The starting design was a nanobody that sat against archaeal large ribosomal subunit protein eL31 mainly through CDR3, helped by CDR2 and the framework. All structures and outcomes here were computed, so each comparison reflects a prediction and no measured affinity.

Target sequence: MEETEDITEERTYTVPLAKAYLRPPNKRARRAITLLKQFFARHMKPEELIILPEVNEYIFERGMVKPPRKVKIRATKSLEGVVTLYLTY

Starting design: QVQLVESGGGLVQAGGSLRLSCAASGSISSDYTMGWYRQAPGKQRELVATIISGGDTNYADSVKGRFTISRDNAKNTVYLQMNSLKPEDTAVYYCRHRDIGRSYILSYWGQGTQVTVSS

Structure prediction before any mutation:
């Protein structure tokens, strides 16, 4: 049967991604994704992490070379430990 | 809507094997996660294994090396091969399908199949 996720936590973060610019230009956006994953691994300790397409689209919006230097994220954690990342402003 | 039907559960001796199946029907998104969760009496439901539409898998530490999740795209069916079963694996196993939209998730659960591992 269909149901929405049982959310036990909801937090908003501004995640710094500027360290991605220490990588070669063509690898910066991928590094930004890695930084995002590491941030939430530390802060919310997910059993599973889901980055919604809207977040990926934002990070890759200006190509591989110019990821945003920060991103505002609404993160939800389900009862089972699934953390889902939503783009917010 | 998506409907999920689990099968393959049952009673097995410790050290034995079972293969669970989860057949999905209905409107299936091209971007999804399918997986298995389990719930033992008096405990919270916990993640066992997941597989995404791109094929990547994830496992709970407690089952790594013993359980394998796989998918048959032609049948929209996900399998959980459970080897070296232990009494602590005893639980109701639930299949879960998550359709991943651009800015939302829709989640579906199966009815569950009982797995009992005797010593």
């Amino acid at each position: 049967m269909e149901e929405t996720e049982d959310i036990t936590e909801e937090r908003t973060y501004t995640v710094p991604l500027a360290k991605a610019y220490l990588r070669p230009p063509n690898k910066r956006a991928r590094r930004a994704i890695t930084l995002l994953k590491q941030f939430f691994a530390r802060h919310m300790k997910p059993e599973e992490l889901i980055i919604l397409p809207e977040v990926n689209e934002y990070i890759f919006e200006r190509g591989m070379v110019k990821p945003p230097r920060k991103v505002k994220i609404r993160a939800t954690k389900s009862l089972e430990g699934v953390v889902t990342l939503y783009l917010t402003y | 809507q998506v409907q999920l039907v689990e099968s393959g559960g049952g009673l097995v001796q410790a050290g034995g094997s079972l293969r669970l199946s989860c057949a999905a029907s209905g409107s299936i998104s091209s971007d999804y996660t399918m997986g298995w969760y389990r719930q033992a009496p008096g405990k919270q439901r916990e993640l066992v294994a997941t597989i995404i539409s791109g094929g990547d898998t994830n496992y709970a530490d407690s089952v790594k090396g013993r359980f394998t999740i796989s998918r048959d795209n032609a049948k929209n069916t996900v399998y959980l091969q459970m080897n070296s079963l232990k009494p602590e694996d005893t639980a109701v196993y639930y299949c879960r399908h998550r359709d991943i939209g651009r800015s939302y998730i829709l989640s579906y659960w199966g009815q569950g199949t009982q797995v009992t591992v005797s010593s």

Numbering runs sequentially along each chain, not by an antibody scheme, and residues belong to the binder unless marked as the target's. CDR3 covered a patch formed by target Ile50, Leu52, Pro53 and Thr84, while Arg96, Arg98 and Arg102 paired with surrounding target glutamates. Ser107 to Trp109 ran along the target's acidic N-terminus. Each step modified the parent sequence, meaning the best design up to that point.

Step 1, p.Arg98His, replaced a CDR3 arginine that formed a salt bridge with target Glu48 and lay against target Ile50 and Val82. Predicted binding was much weaker, and no reliable pose emerged. Histidine, shorter and mostly neutral, probably could not supply the same reach and charge.

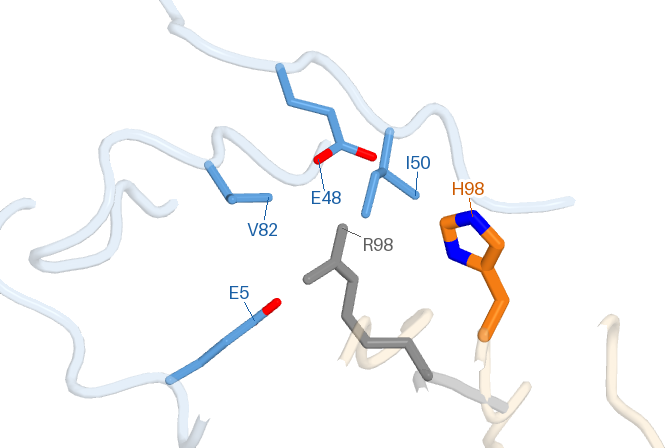
p.Arg98His is shown with target Glu5, Glu48, Ile50 and Val82 (old side chain gray, new orange, target residues blue). Throughout, dashed lines are the polar contacts of just the one model drawn; the discussion ignores those that don't recur across predictions.

Step 2 introduced p.Ile100Pro in CDR3, where isoleucine rested on target Pro53. The variant came out far behind in the prediction and could not be placed with confidence. Proline restricts the backbone and may have distorted the loop.

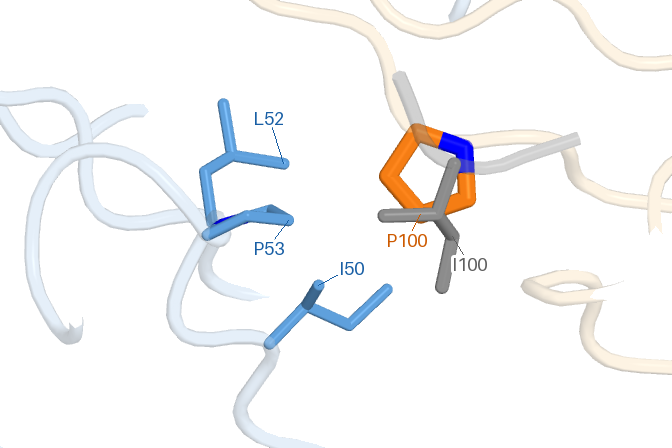
p.Ile100Pro is laid onto the earlier pose, beside target Ile50, Leu52 and Pro53.

Step 3, p.Ile52Met/p.Ile100Pro, paired that substitution beside target Pro53 with one at a CDR2 position lacking steady contact. It underperformed the parent sequence in silico. With the pose again uncertain, contacts could not explain why the loss was smaller than with proline alone.

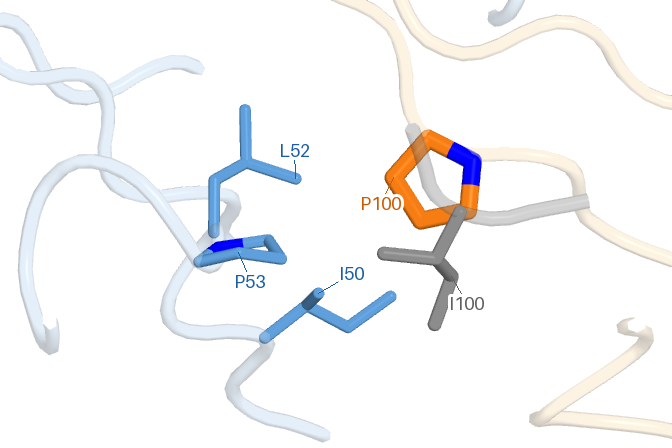
p.Ile100Pro from the double variant is overlaid on the earlier pose, with target Ile50, Leu52 and Pro53.

In step 4, p.Ile105Ser changed a CDR3 residue nestled against target Ile50, Leu52 and Thr84. Predicted affinity was far lower, with no dependable pose. A small polar serine probably covered this largely hydrophobic patch poorly.

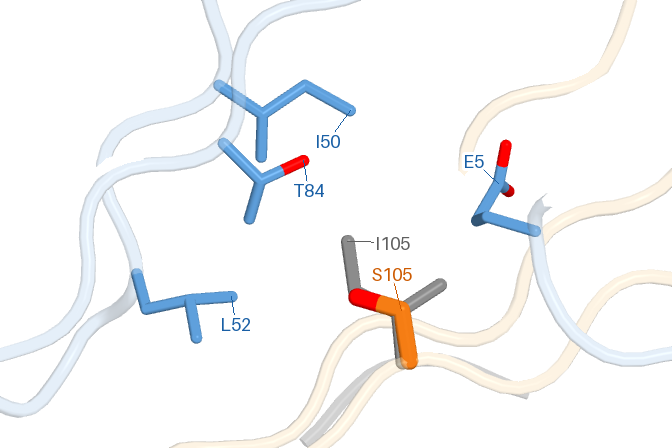
p.Ile105Ser is laid onto the earlier pose, near target Glu5, Ile50, Leu52 and Thr84.

Step 5, p.Leu106Val, shortened a CDR3 side chain that only grazed target Glu2. Predicted binding was essentially unchanged, and the substitution was not kept. Valine packed against that glutamate, suggesting that a smaller hydrophobic residue was tolerated.

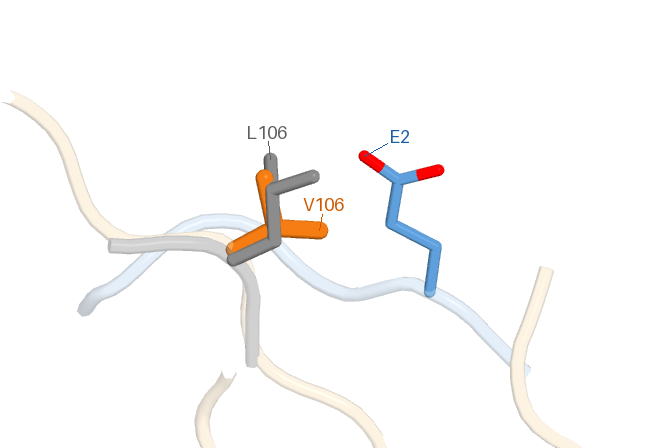
p.Leu106Val is shown beside target Glu2.

Step 6, p.Tyr108Gly, removed a CDR3 ring that leaned on target Glu2. This was predicted to weaken binding greatly, and the pose was unresolved. Lost packing and a more flexible backbone may both have contributed.

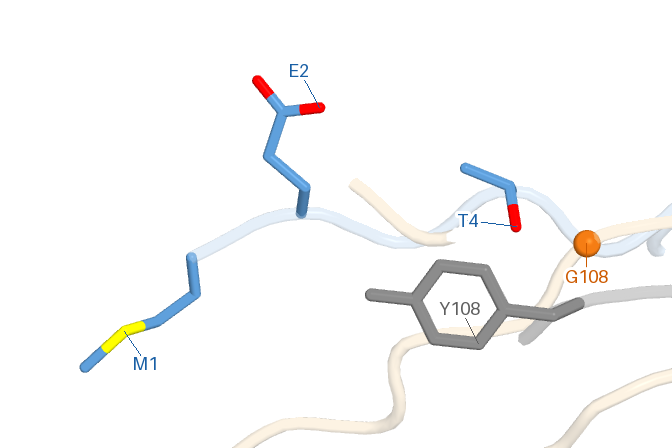
p.Tyr108Gly is shown with target Met1, Glu2 and Thr4.

Step 7, p.Ile105Tyr, put an aromatic ring where isoleucine met target Ile50, Leu52 and Thr84. The variant came out behind in the prediction, without a trustworthy pose. Together with the serine result, this suggested that the patch suited a medium-sized aliphatic side chain.

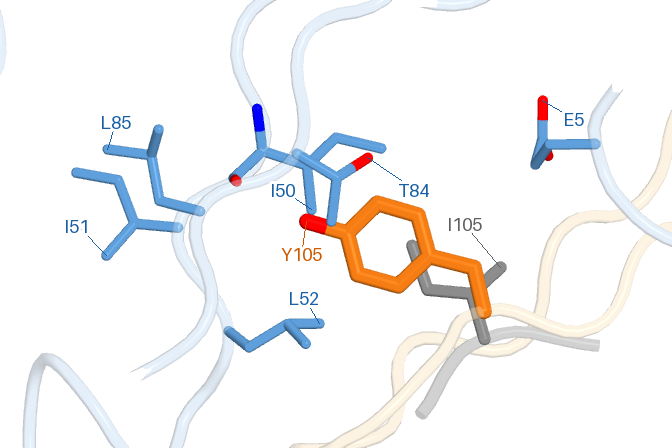
p.Ile105Tyr is overlaid on the earlier pose, among target Glu5, Ile50, Ile51, Leu52, Thr84 and Leu85.

Step 8, p.Asp31Arg, reversed the charge of a CDR1 residue that brushed target Pro53. Predicted binding was stronger, and the variant became the parent sequence. Arg31 packed against that proline, while Arg98 lost its contact with target Ile50. A longer, positive side chain plausibly suited this acidic surface better, although it formed no salt bridge.

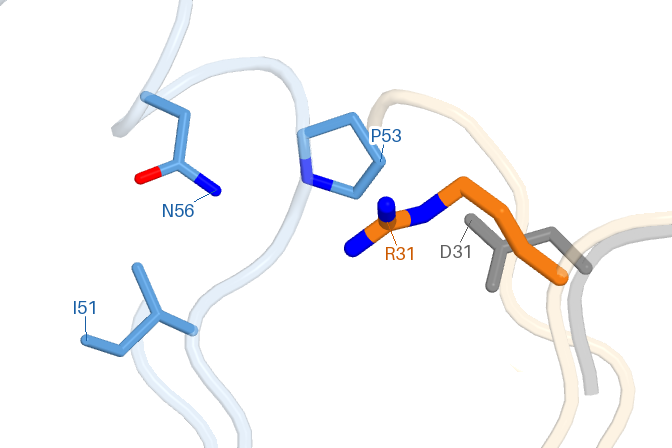
p.Asp31Arg is shown with target Ile51, Pro53 and Asn56.

Step 9, p.Gly54Gln, added a side chain at a CDR2 position with no stable target contact. The prediction stayed about level, and glycine was retained. Glutamine found no lasting partner either, which probably explained the indifference.

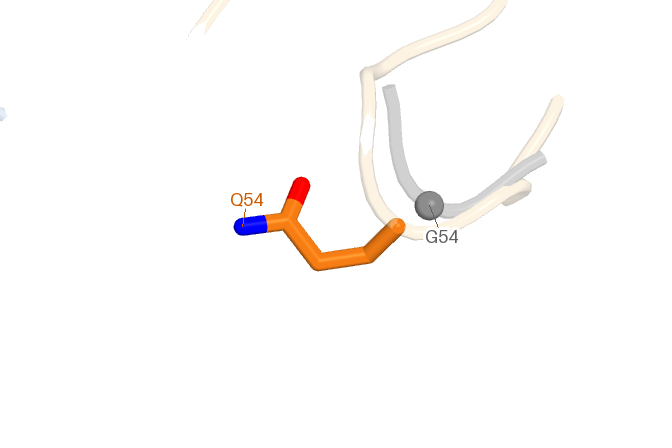
p.Gly54Gln is shown with no target residue close enough to draw.

Step 10, p.Ile52Gln/p.Gly101Leu, changed a CDR2 isoleucine without steady contact and a CDR3 glycine that skimmed target Leu52 and Pro53. The pair outperformed the parent sequence in silico, and both were carried forward. Gln52 lightly touched target Glu48 and Leu49, Leu101 kept the glycine's faint contacts, and Trp109 lost a backbone hydrogen bond to target Met1. These changes did not explain the gain, and neither substitution could be credited alone.

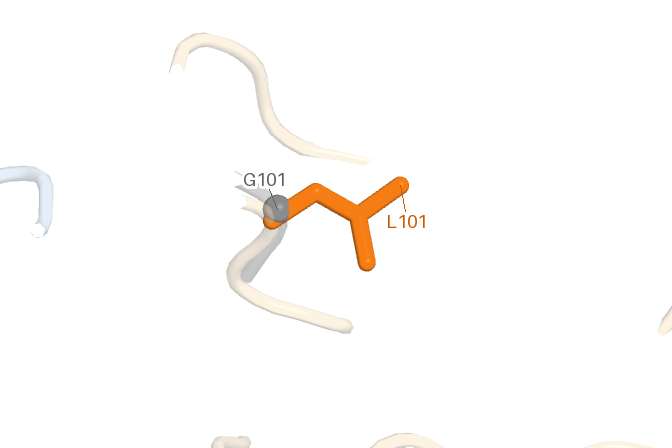
p.Gly101Leu is shown with no target residue near enough to draw.

Step 11, p.Leu106Lys, placed a positive charge where leucine now lay against target Glu2. Predicted affinity was much lower. Lysine formed a salt bridge with that glutamate, but the binder shifted. Despite new contacts elsewhere, Arg31 left target Pro53, Tyr37 left target Glu80, and Thr50 lost a hydrogen bond to target Glu48. The rearrangement apparently cost more than the charge pair returned.

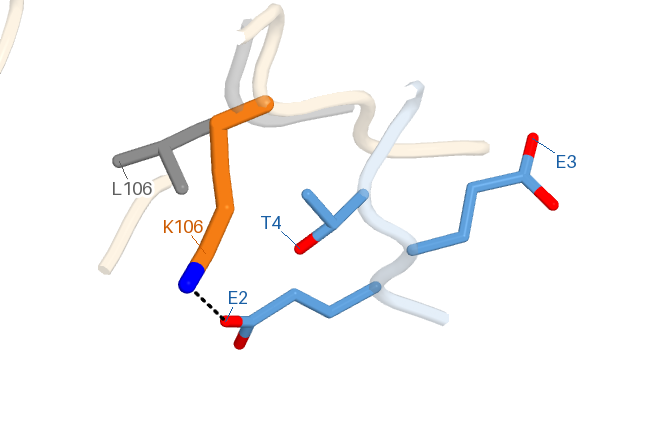
p.Leu106Lys is shown with target Glu2, Glu3 and Thr4, the old binder laid onto the new pose.

In step 12, p.Tyr104Asn replaced a CDR3 tyrosine in marginal contact with target Leu52 and Tyr86. Predicted binding was about the same, so the parent sequence stood. Asparagine made equally faint contacts. Ile105 moved from its hydrophobic patch to target Glu5, and Ser103 met target Glu54, so gains may have offset losses.

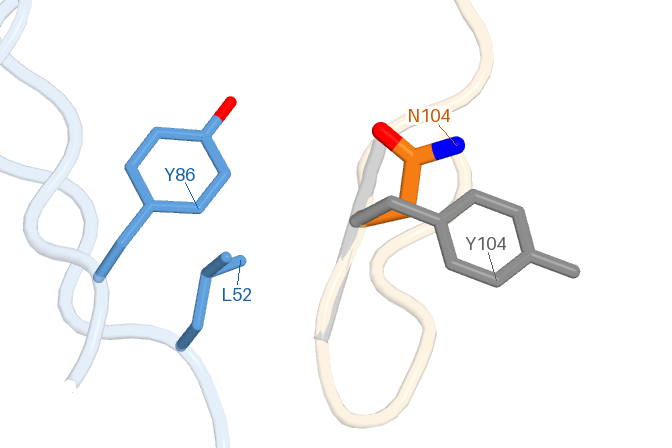
p.Tyr104Asn is shown beside target Leu52 and Tyr86.

Step 13, p.Thr33Ser, removed a methyl group from a CDR1 residue that just reached target Glu48. It came out ahead in the prediction and joined the parent sequence. Ser33 and Gln52 both hydrogen-bonded to that glutamate, and Gln52 also bonded to the backbone of target Leu49. Asn58 traded a hydrogen bond to the backbone of target Glu47 for packing against target Glu48. The smaller serine probably gave this polar network room to form.

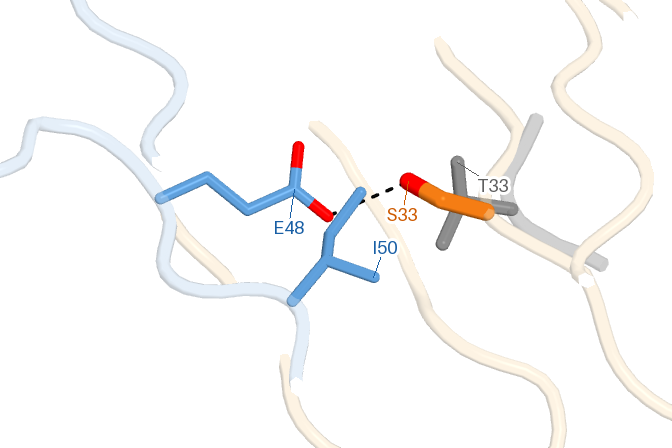
p.Thr33Ser is shown with target Glu48 and Ile50.

Step 14, p.Leu106Lys/p.Tyr108Trp, altered a leucine that grazed target Glu2 and a tyrosine resting on target Met1 and Glu2. The variant underperformed badly in silico. Lysine again paired with target Glu2, while tryptophan touched that residue but not target Met1. The pose moved, breaking framework contacts with target Leu79 and Glu80. The tryptophan's share could not be separated from the lysine's.

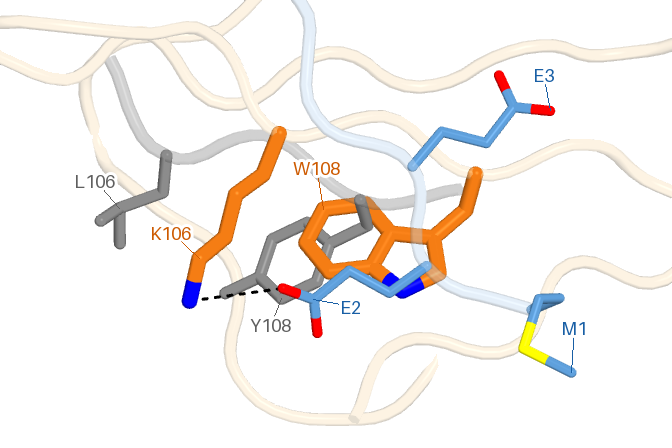
p.Leu106Lys/p.Tyr108Trp is shown with target Met1, Glu2 and Glu3.

Step 15 applied p.Ile100Pro where isoleucine now contacted target Ile50 and Pro53. Predicted binding was far weaker. Proline settled on target Ile50, Leu52 and Thr84 in a displaced pose. Asp56 gained a salt bridge to target Lys37, but the framework lost its packing against target Leu79 and Glu80, consistent with a reshaped loop repositioning the binder.

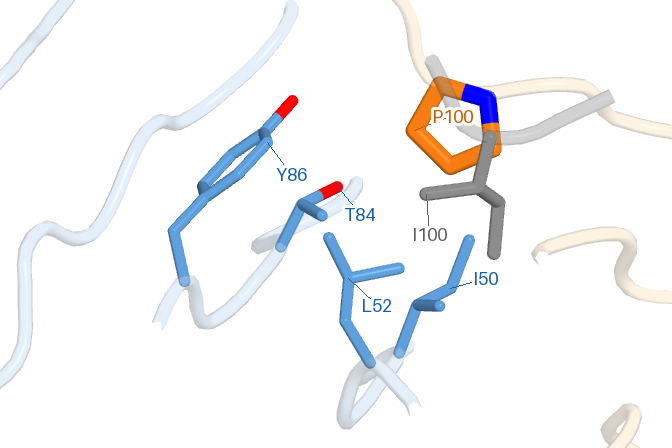
p.Ile100Pro is shown with target Ile50, Leu52, Thr84 and Tyr86, the old binder laid onto the new pose.

Step 16 made p.Leu106Lys alone, at the leucine lightly touching target Glu2. It was predicted to weaken binding sharply. The salt bridge and the shift both recurred, and Gln52 lost its hydrogen bond to target Glu48. Lysine thus appeared sufficient for a loss like that of step 14.

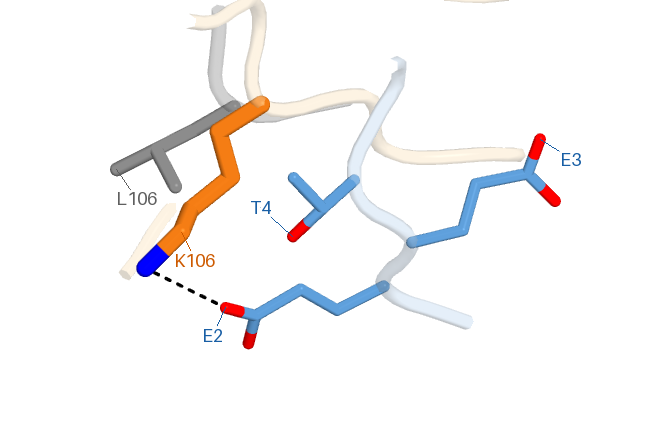
p.Leu106Lys appears beside target Glu2, Glu3 and Thr4, with the old binder overlaid on the new pose.

Step 17, p.Gly54Gln/p.Ile100Pro, changed the glycine with no steady partner and the isoleucine on target Ile50 and Pro53. The pair came out far behind in the prediction. Gln54 hydrogen-bonded to the backbone of target Ile51, and proline met target Ile50, Leu52 and Thr84, but the pose shifted and Ser33 lost its bond to target Glu48. Proline was the likelier cause, given each substitution's result alone.

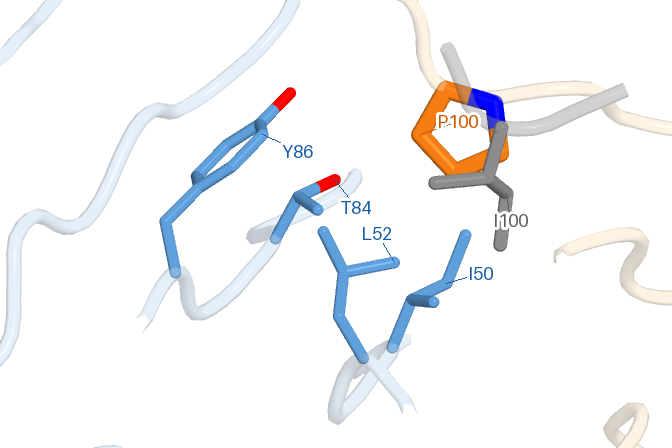
p.Ile100Pro appears with target Ile50, Leu52, Thr84 and Tyr86, the old binder overlaid on the new pose.

The best design came from step 13 and carried p.Asp31Arg/p.Thr33Ser/p.Ile52Gln/p.Gly101Leu. Its predicted binding was far stronger than the starting design's, and its interface was modelled with confidence.

Final design: QVQLVESGGGLVQAGGSLRLSCAASGSISSRYSMGWYRQAPGKQRELVATIQSGGDTNYADSVKGRFTISRDNAKNTVYLQMNSLKPEDTAVYYCRHRDILRSYILSYWGQGTQVTVSS

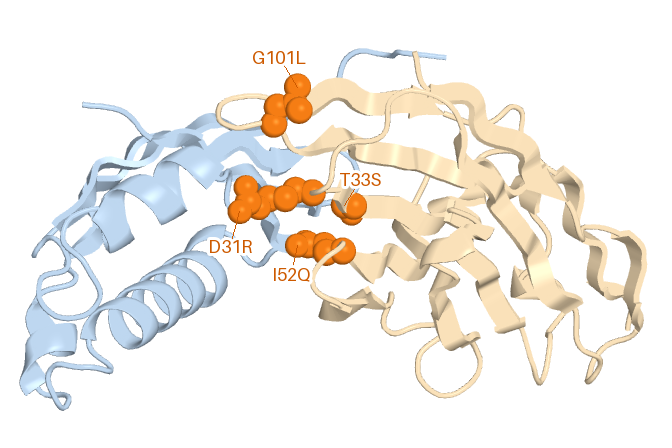
The final complex is shown with the target pale blue, the binder pale orange and side chains differing from the start as orange spheres.

Overall, the predictions favored a binder that covered the target's hydrophobic patch and met the surrounding glutamates with positive or hydrogen-bonding groups. Aliphatic Ile100 and Ile105 covered target Ile50, Leu52, Pro53 and Thr84. Arg96 and Arg98 paired with target Glu5, and Arg102 with target Glu57, while Ser107, aromatic Tyr108 and Trp109 held the target's N-terminus. Positions 96, 102, 107 and 109 were never varied, so their roles rested on modelled contacts alone. Outside CDR3, the predictions favored arginine at 31 by target Pro53 and a small hydroxyl side chain at 33, which joined Thr50 and Gln52 around target Glu48.

The predictions disfavored histidine at 98, proline at 100, serine or tyrosine at 105, lysine at 106 and glycine at 108. Even on this acidic surface, an added salt bridge did not help when it came with a shifted pose and the loss of established contacts.